A minibinder against an Alteromonas glutaredoxin domain-containing protein

The target is a glutaredoxin domain-containing protein from an unclassified Alteromonas.

Target sequence: MLHIYGYKGCHYCELAQEFLTAKGLPYKYYDIKSPQQKDKLDFIKDQGFTSVPQVYLDDKHIGGYNDLYSAVMLGSISK

Starting binder: MSEKDLEALKELAKELEKIKEEAKKLYKAGMSLEEIVKEMFSMATNIIDELRKKGKLSKLFVRRAMKALDEMIEEFLEEMKKLQ

Computed backbone of the complex, before any changes:
Amino acid sequence: MLHIYGYKGCHYCELAQEFLTAKGLPYKYYDIKSPQQKDKLDFIKDQGFTSVPQVYLDDKHIGGYNDLYSAVMLGSISK
Amino acid sequence: MSEKDLEALKELAKELEKIKEEAKKLYKAGMSLEEIVKEMFSMATNIIDELRKKGKLSKLFVRRAMKALDEMIEEFLEEMKKLQ
Repeated sequence: MLHIYGYKGCHYCELAQEFLTAKGLPYKYYDIKSPQQKDKLDFIKDQGFTSVPQVYLDDKHIGGYNDLYSAVMLGSISK
Repeated sequence: MSEKDLEALKELAKELEKIKEEAKKLYKAGMSLEEIVKEMFSMATNIIDELRKKGKLSKLFVRRAMKALDEMIEEFLEEMKKLQ
């Protein structure tokens, strides 16, 4: 399961979701600025990341949009 | 589509072609496709960000810019398959 950490108004967060939708890849999106997602914000801060989007495949950190893009285009992440 | 957006997309297309030509050189020099695609994507999105910062490309047309980027990456990968 792909997990995307981002926030509302994050341009590349929106583009990453559109990319995955176009590729037919299911994902979950977490708005780390939402009060209901405080644990998600704490998780990202504990990992030391200061930018969004941040992408995980299950427990594996993929990286940002560029890392996700490369992995999907080369077939390392597939349906 | 504004005249400004069209000029930005033309500028982007020229820069994407330069990125693809450099990517081919890196591949022939032995760099992995994974690293090359990440660099191509990063360079292209930096150009799109600069066009946005300069007011040359409106938010509405970023999707077209990203489509051009996707097409360039797909062309590159197809061309590299022929070299295998």

Nothing here is measured: structures and outcomes alike are predictions.

The first round tests E34P, which is predicted to bind about as well as the starting design. On binder helix 2, Glu34 hydrogen-bonds through the backbone to the target's Ser70 and rests against its Leu74. Proline preserves both contacts, although the binder's Lys38 no longer touches that serine. The starting design stays.

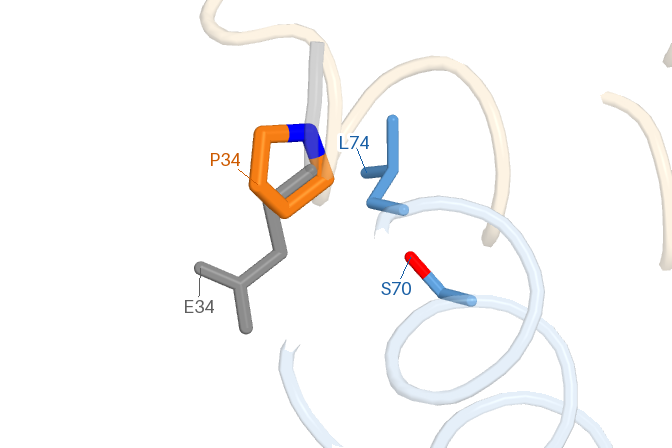
E34P beside target Ser70 and Leu74, with the old side chain gray, the new one orange and target residues blue. These views use one predicted model apiece and draw its polar contacts as dashes; the description keeps to bonds found in a majority of the models.

With V62I, the binder's predicted hold on the target is essentially unchanged. Val62, on binder helix 3, only grazes target His11 and Leu15. The larger isoleucine settles against both, but the added contact brings no clear benefit, and valine remains.

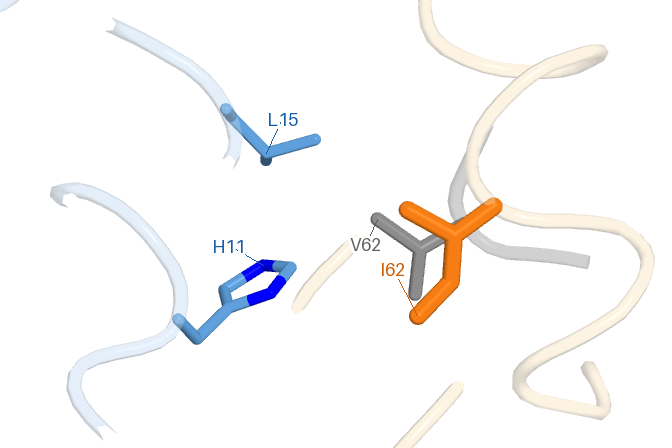
V62I beside target His11 and Leu15.

I73T is expected to leave the binder gripping the target more tightly. Ile73, on binder helix 3, lies against target Tyr69 and Met73. Threonine keeps both contacts and adds a hydrogen bond to the tyrosine. Its pairing of a methyl and a hydroxyl plausibly suits this partly polar surface. The binder's Val62 also closes on target Leu15, and I73T is carried forward.

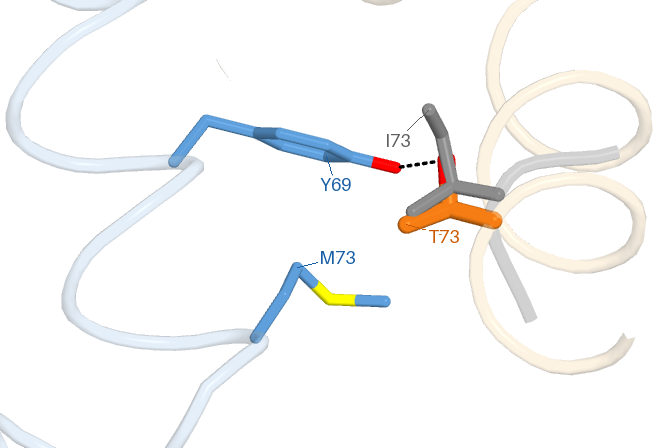
I73T beside target Tyr69 and Met73.

For V37S, the predicted outcome is a loss of affinity. Val37, on binder helix 2, fits against target Tyr69 and Ser70. Serine trades that packing for a hydrogen bond to Ser70, while the binder's Leu33 parts from target Leu74. The bond apparently cannot repay the lost nonpolar contact, so valine stays.

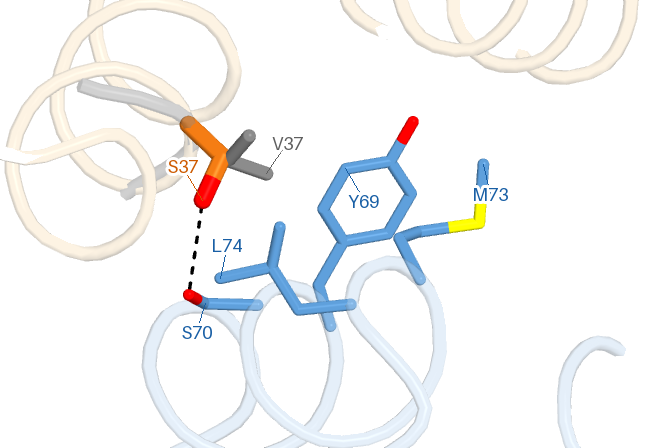
V37S among target Tyr69, Ser70, Met73 and Leu74.

Versus the best design so far, F41Q is predicted to bind far worse. The ring of Phe41, on binder helix 2, meets target Tyr65, Asn66 and Tyr69. With glutamine, the binder cannot be placed reliably on the target, leaving no new contacts to explain the loss. The change is dropped.

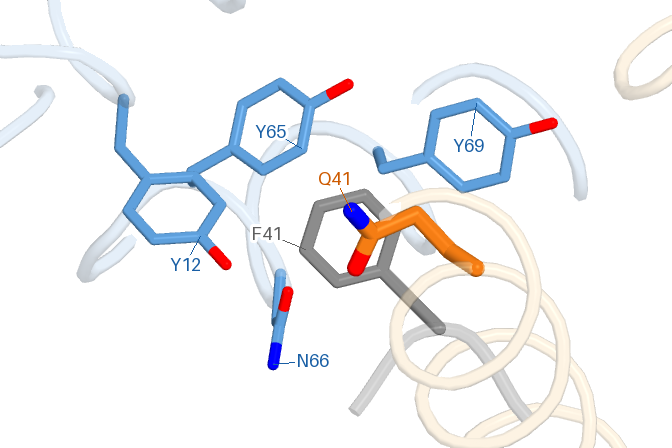
F41Q among target Tyr12, Tyr65, Asn66 and Tyr69.

With L33N, the modelled hold stays about the same. Leu33, on binder helix 2, leans on target Leu74, which asparagine hardly reaches. This contact between leucines seems to contribute little, and the change is not adopted.

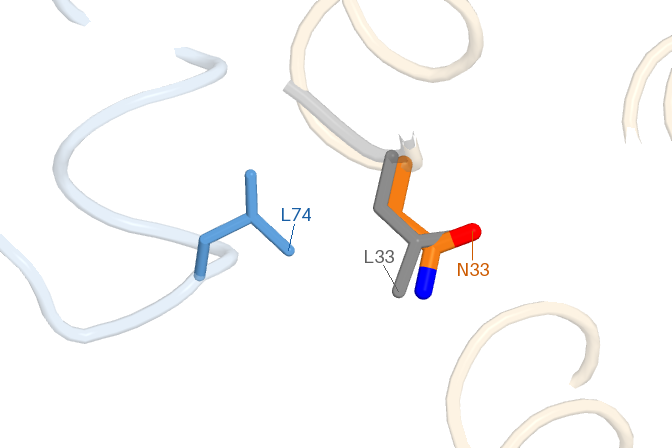
L33N beside target Leu74.

T73N is expected to leave the binder attached far less tightly. Like the binder's Thr73, asparagine touches and hydrogen-bonds to target Tyr69, but it loses target Met73. The binder's Asp49 also stops packing against target Tyr12. Taken with isoleucine, this suggests that the hydrogen bond at position 73 pays only when nonpolar contact with the methionine survives. Threonine stays.

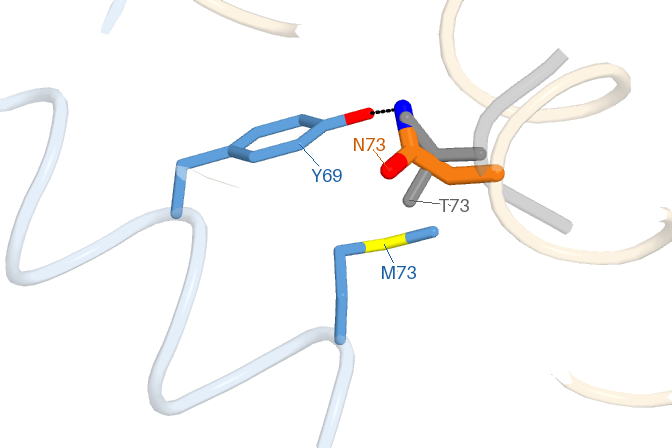
T73N beside target Tyr69 and Met73.

For L69W, the prediction is a large loss of affinity. Leu69, on binder helix 3, only brushes target Tyr69, and the tryptophan variant yields no dependable arrangement of the complex. The bulky ring may simply not fit, though no contacts are available to confirm this. Leucine is retained.

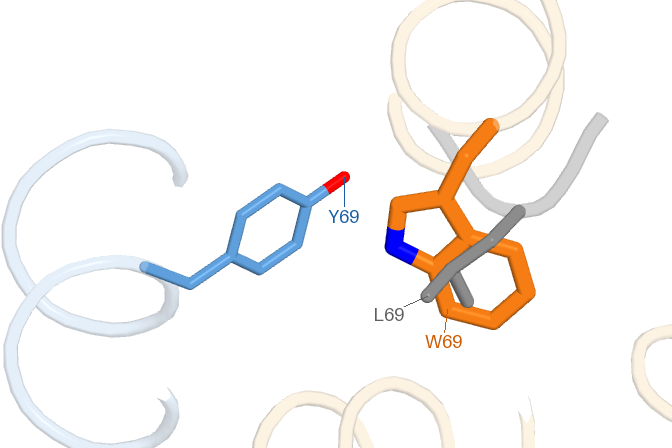
L69W beside target Tyr69.

Compared with the best design so far, E74I is predicted to bind about equally well. Glu74, on binder helix 3, forms a salt bridge with the target's Lys23 and touches its Met73. Isoleucine keeps only the methionine contact, which the binder's Leu77 now loses. The salt bridge appears dispensable, but with nothing gained, glutamate stays.

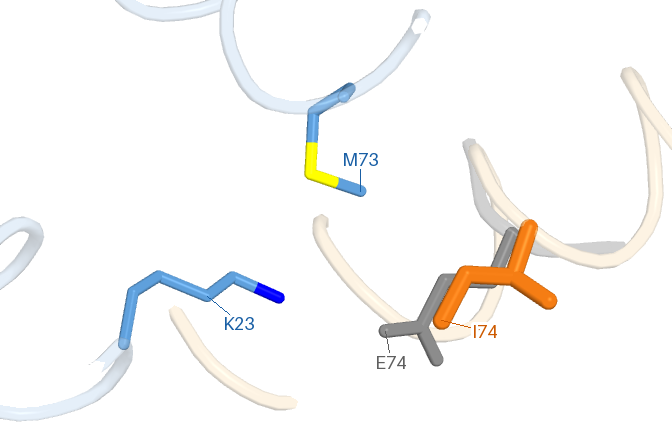
E74I beside target Lys23 and Met73.

With E34T, the computed grip is much as before. Threonine at binder position 34 keeps the backbone hydrogen bond to target Ser70 but gives up glutamate's contact with target Leu74. As with proline, the side chain seems to matter little, and the change is set aside.

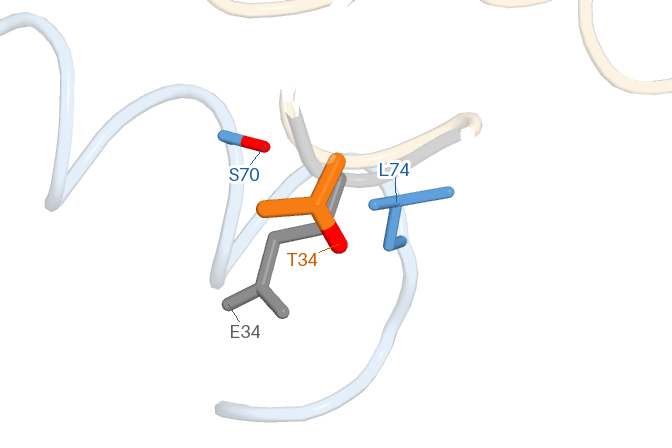
E34T beside target Ser70 and Leu74.

D70I is expected to make the binder hold the target more tightly. Asp70, on binder helix 3, hydrogen-bonds to target Tyr69, whereas isoleucine nestles among target Phe19, Lys23 and Met73. An aromatic ring, a lysine's hydrocarbon stem and a methionine offer a largely nonpolar surface, which probably suits isoleucine better than a carboxylate.

Contacts shift elsewhere too. The binder's Thr45, Val62 and Met66 pick up target Leu15, Glu18 and Phe19, respectively, while its Leu33 leaves target Leu74 and its Asp49 loses both packing and a hydrogen bond with target Tyr12. D70I is carried forward alongside I73T.

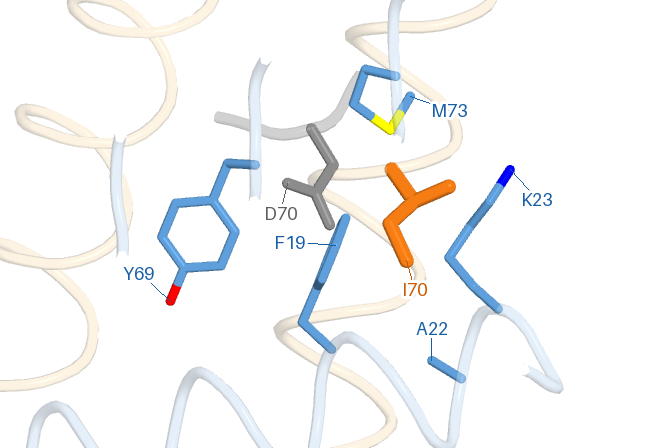
D70I among target Phe19, Ala22, Lys23, Tyr69 and Met73.

For E34P, tried again on this background, the prediction is no real change in affinity. The binder's Glu34 now touches only target Leu74. Proline keeps that contact and restores the backbone hydrogen bond to target Ser70, while the binder's Met66 shifts from target Leu15 to target Tyr69. These adjustments bring no net advantage, and glutamate remains.

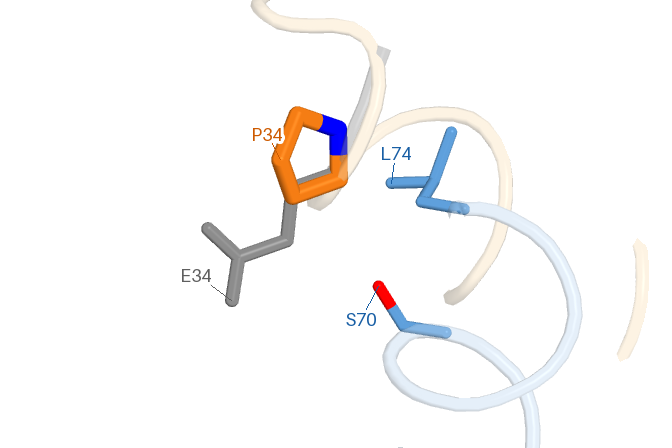
E34P beside target Ser70 and Leu74.

Versus the best design so far, L77M is predicted to bind about as well. Leu77, on binder helix 3, rests on target Leu74, and methionine rests on target Met73 instead. One nonpolar contact seems to be worth the other, so leucine stays.

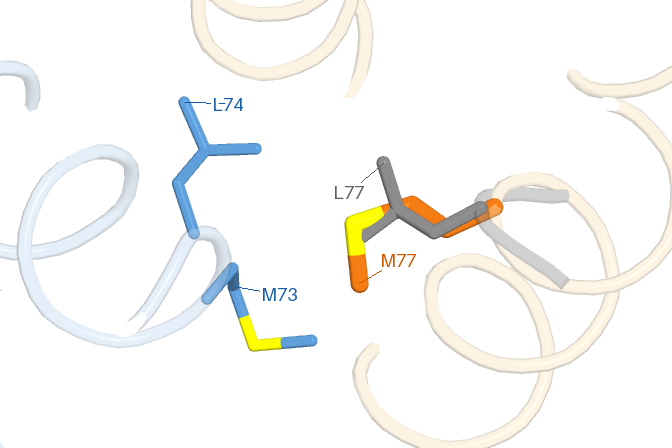
L77M beside target Met73 and Leu74.

With K38H, the predicted hold loosens. Lys38, on binder helix 2, runs along target Asn66, Asp67 and Ser70 and forms a salt bridge with the aspartate. Histidine still touches the first two but loses the serine and the bridge. Shorter and mostly uncharged, it is probably a poorer partner for the carboxylate. Lysine is kept.

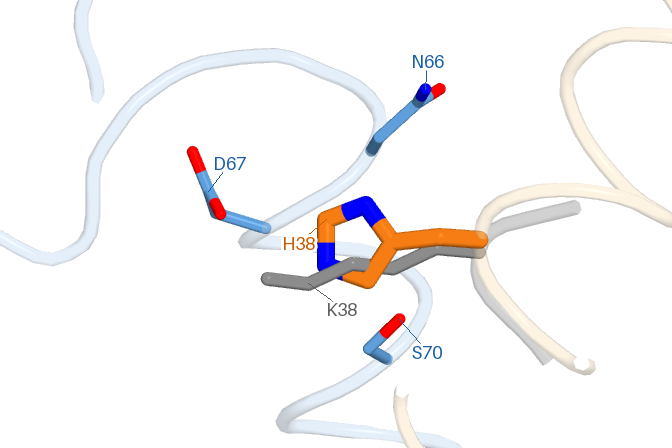
K38H beside target Asn66, Asp67 and Ser70.

F41S is expected to leave the binder more tightly bound. By this round, the binder's Phe41 touches only target Tyr69. Serine keeps that contact and adds a hydrogen bond to target Asn66. The binder also gains a backbone hydrogen bond from Ser42 to that asparagine, packing of Thr45 against target Tyr12, and a salt bridge from Lys59 to target Glu18.

Polarity alone is an unlikely explanation, since glutamine fares so badly here, albeit on an earlier background. Serine's small size may let helix 2 settle where these bonds can form. F41S is carried forward.

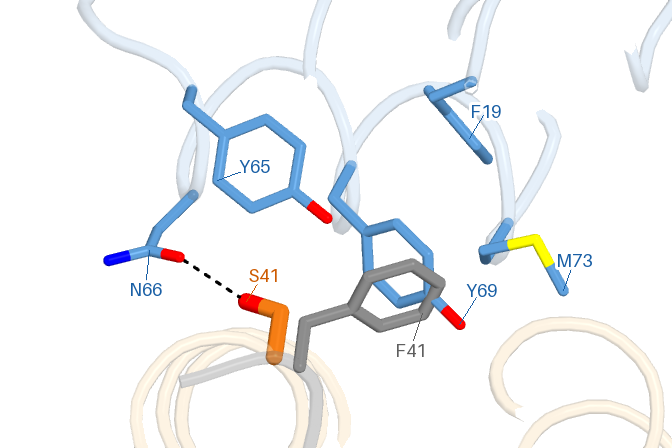
F41S among target Phe19, Tyr65, Asn66, Tyr69 and Met73.

For R63S, the computed outcome is a loss of affinity. Arg63, on binder helix 3, forms a salt bridge with target Glu18, which serine scarcely reaches. The bridges from the binder's Arg52 to target Glu14 and from its Lys59 to target Glu18 also vanish, suggesting that Arg63 steadies this whole charged region. Arginine stays.

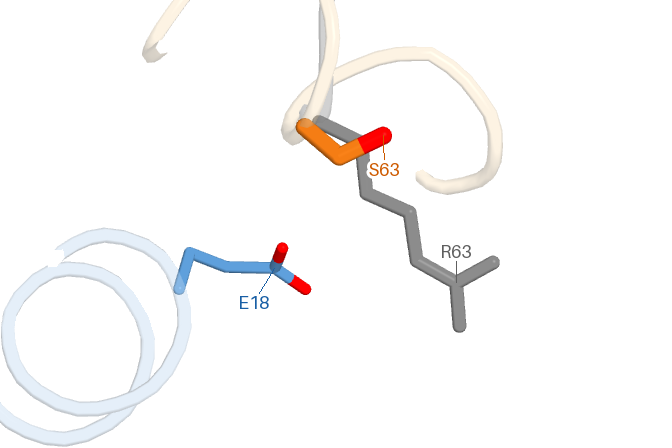
R63S beside target Glu18.

Against the best design so far, S42A is predicted to bind about equally well. Ser42, on binder helix 2, makes a backbone hydrogen bond with target Asn66, while alanine merely skims that residue. The bond apparently adds little, and the change is not adopted.

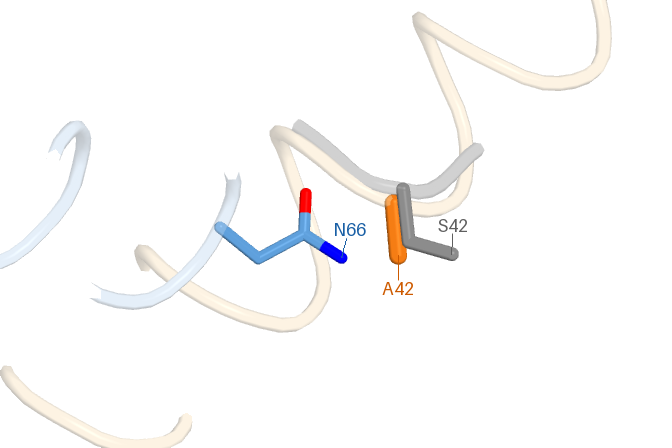
S42A beside target Asn66.

The best design overall is F41S+D70I+T73 in place of isoleucine, that is, F41S+D70I+I73T. It is predicted to bind far better than the starting design, and its interface is modelled with confidence.

Final binder: MSEKDLEALKELAKELEKIKEEAKKLYKAGMSLEEIVKEMSSMATNIIDELRKKGKLSKLFVRRAMKALIEMTEEFLEEMKKLQ

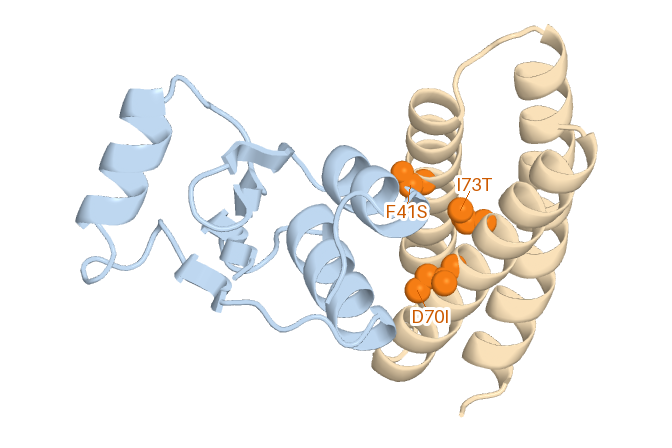
The whole final complex, with the target pale blue, the binder pale orange and the side chains of F41S+D70I+I73T as orange spheres.

The predictions favor a binder whose helices 2 and 3 surround the target's Tyr69 and cover the nonpolar surface near it. On the binder, that means a nonpolar side chain such as valine at position 37, and isoleucine at position 70 facing target Phe19, Lys23 and Met73. Position 73 does best with threonine, which both hydrogen-bonds to target Tyr69 and touches target Met73, and position 41 with a small serine that bonds to target Asn66. Long, positively charged side chains are favored at binder positions 38 and 63, opposite target Asp67 and Glu18.

Binder positions 33, 34, 42, 62, 74 and 77 tolerate the changes tried without clear benefit. The predictions argue against glutamine at 41, tryptophan at 69, removing the positive charge at 38 or 63, and polar replacements at 37 or 73 that hold a hydrogen bond but sacrifice packing.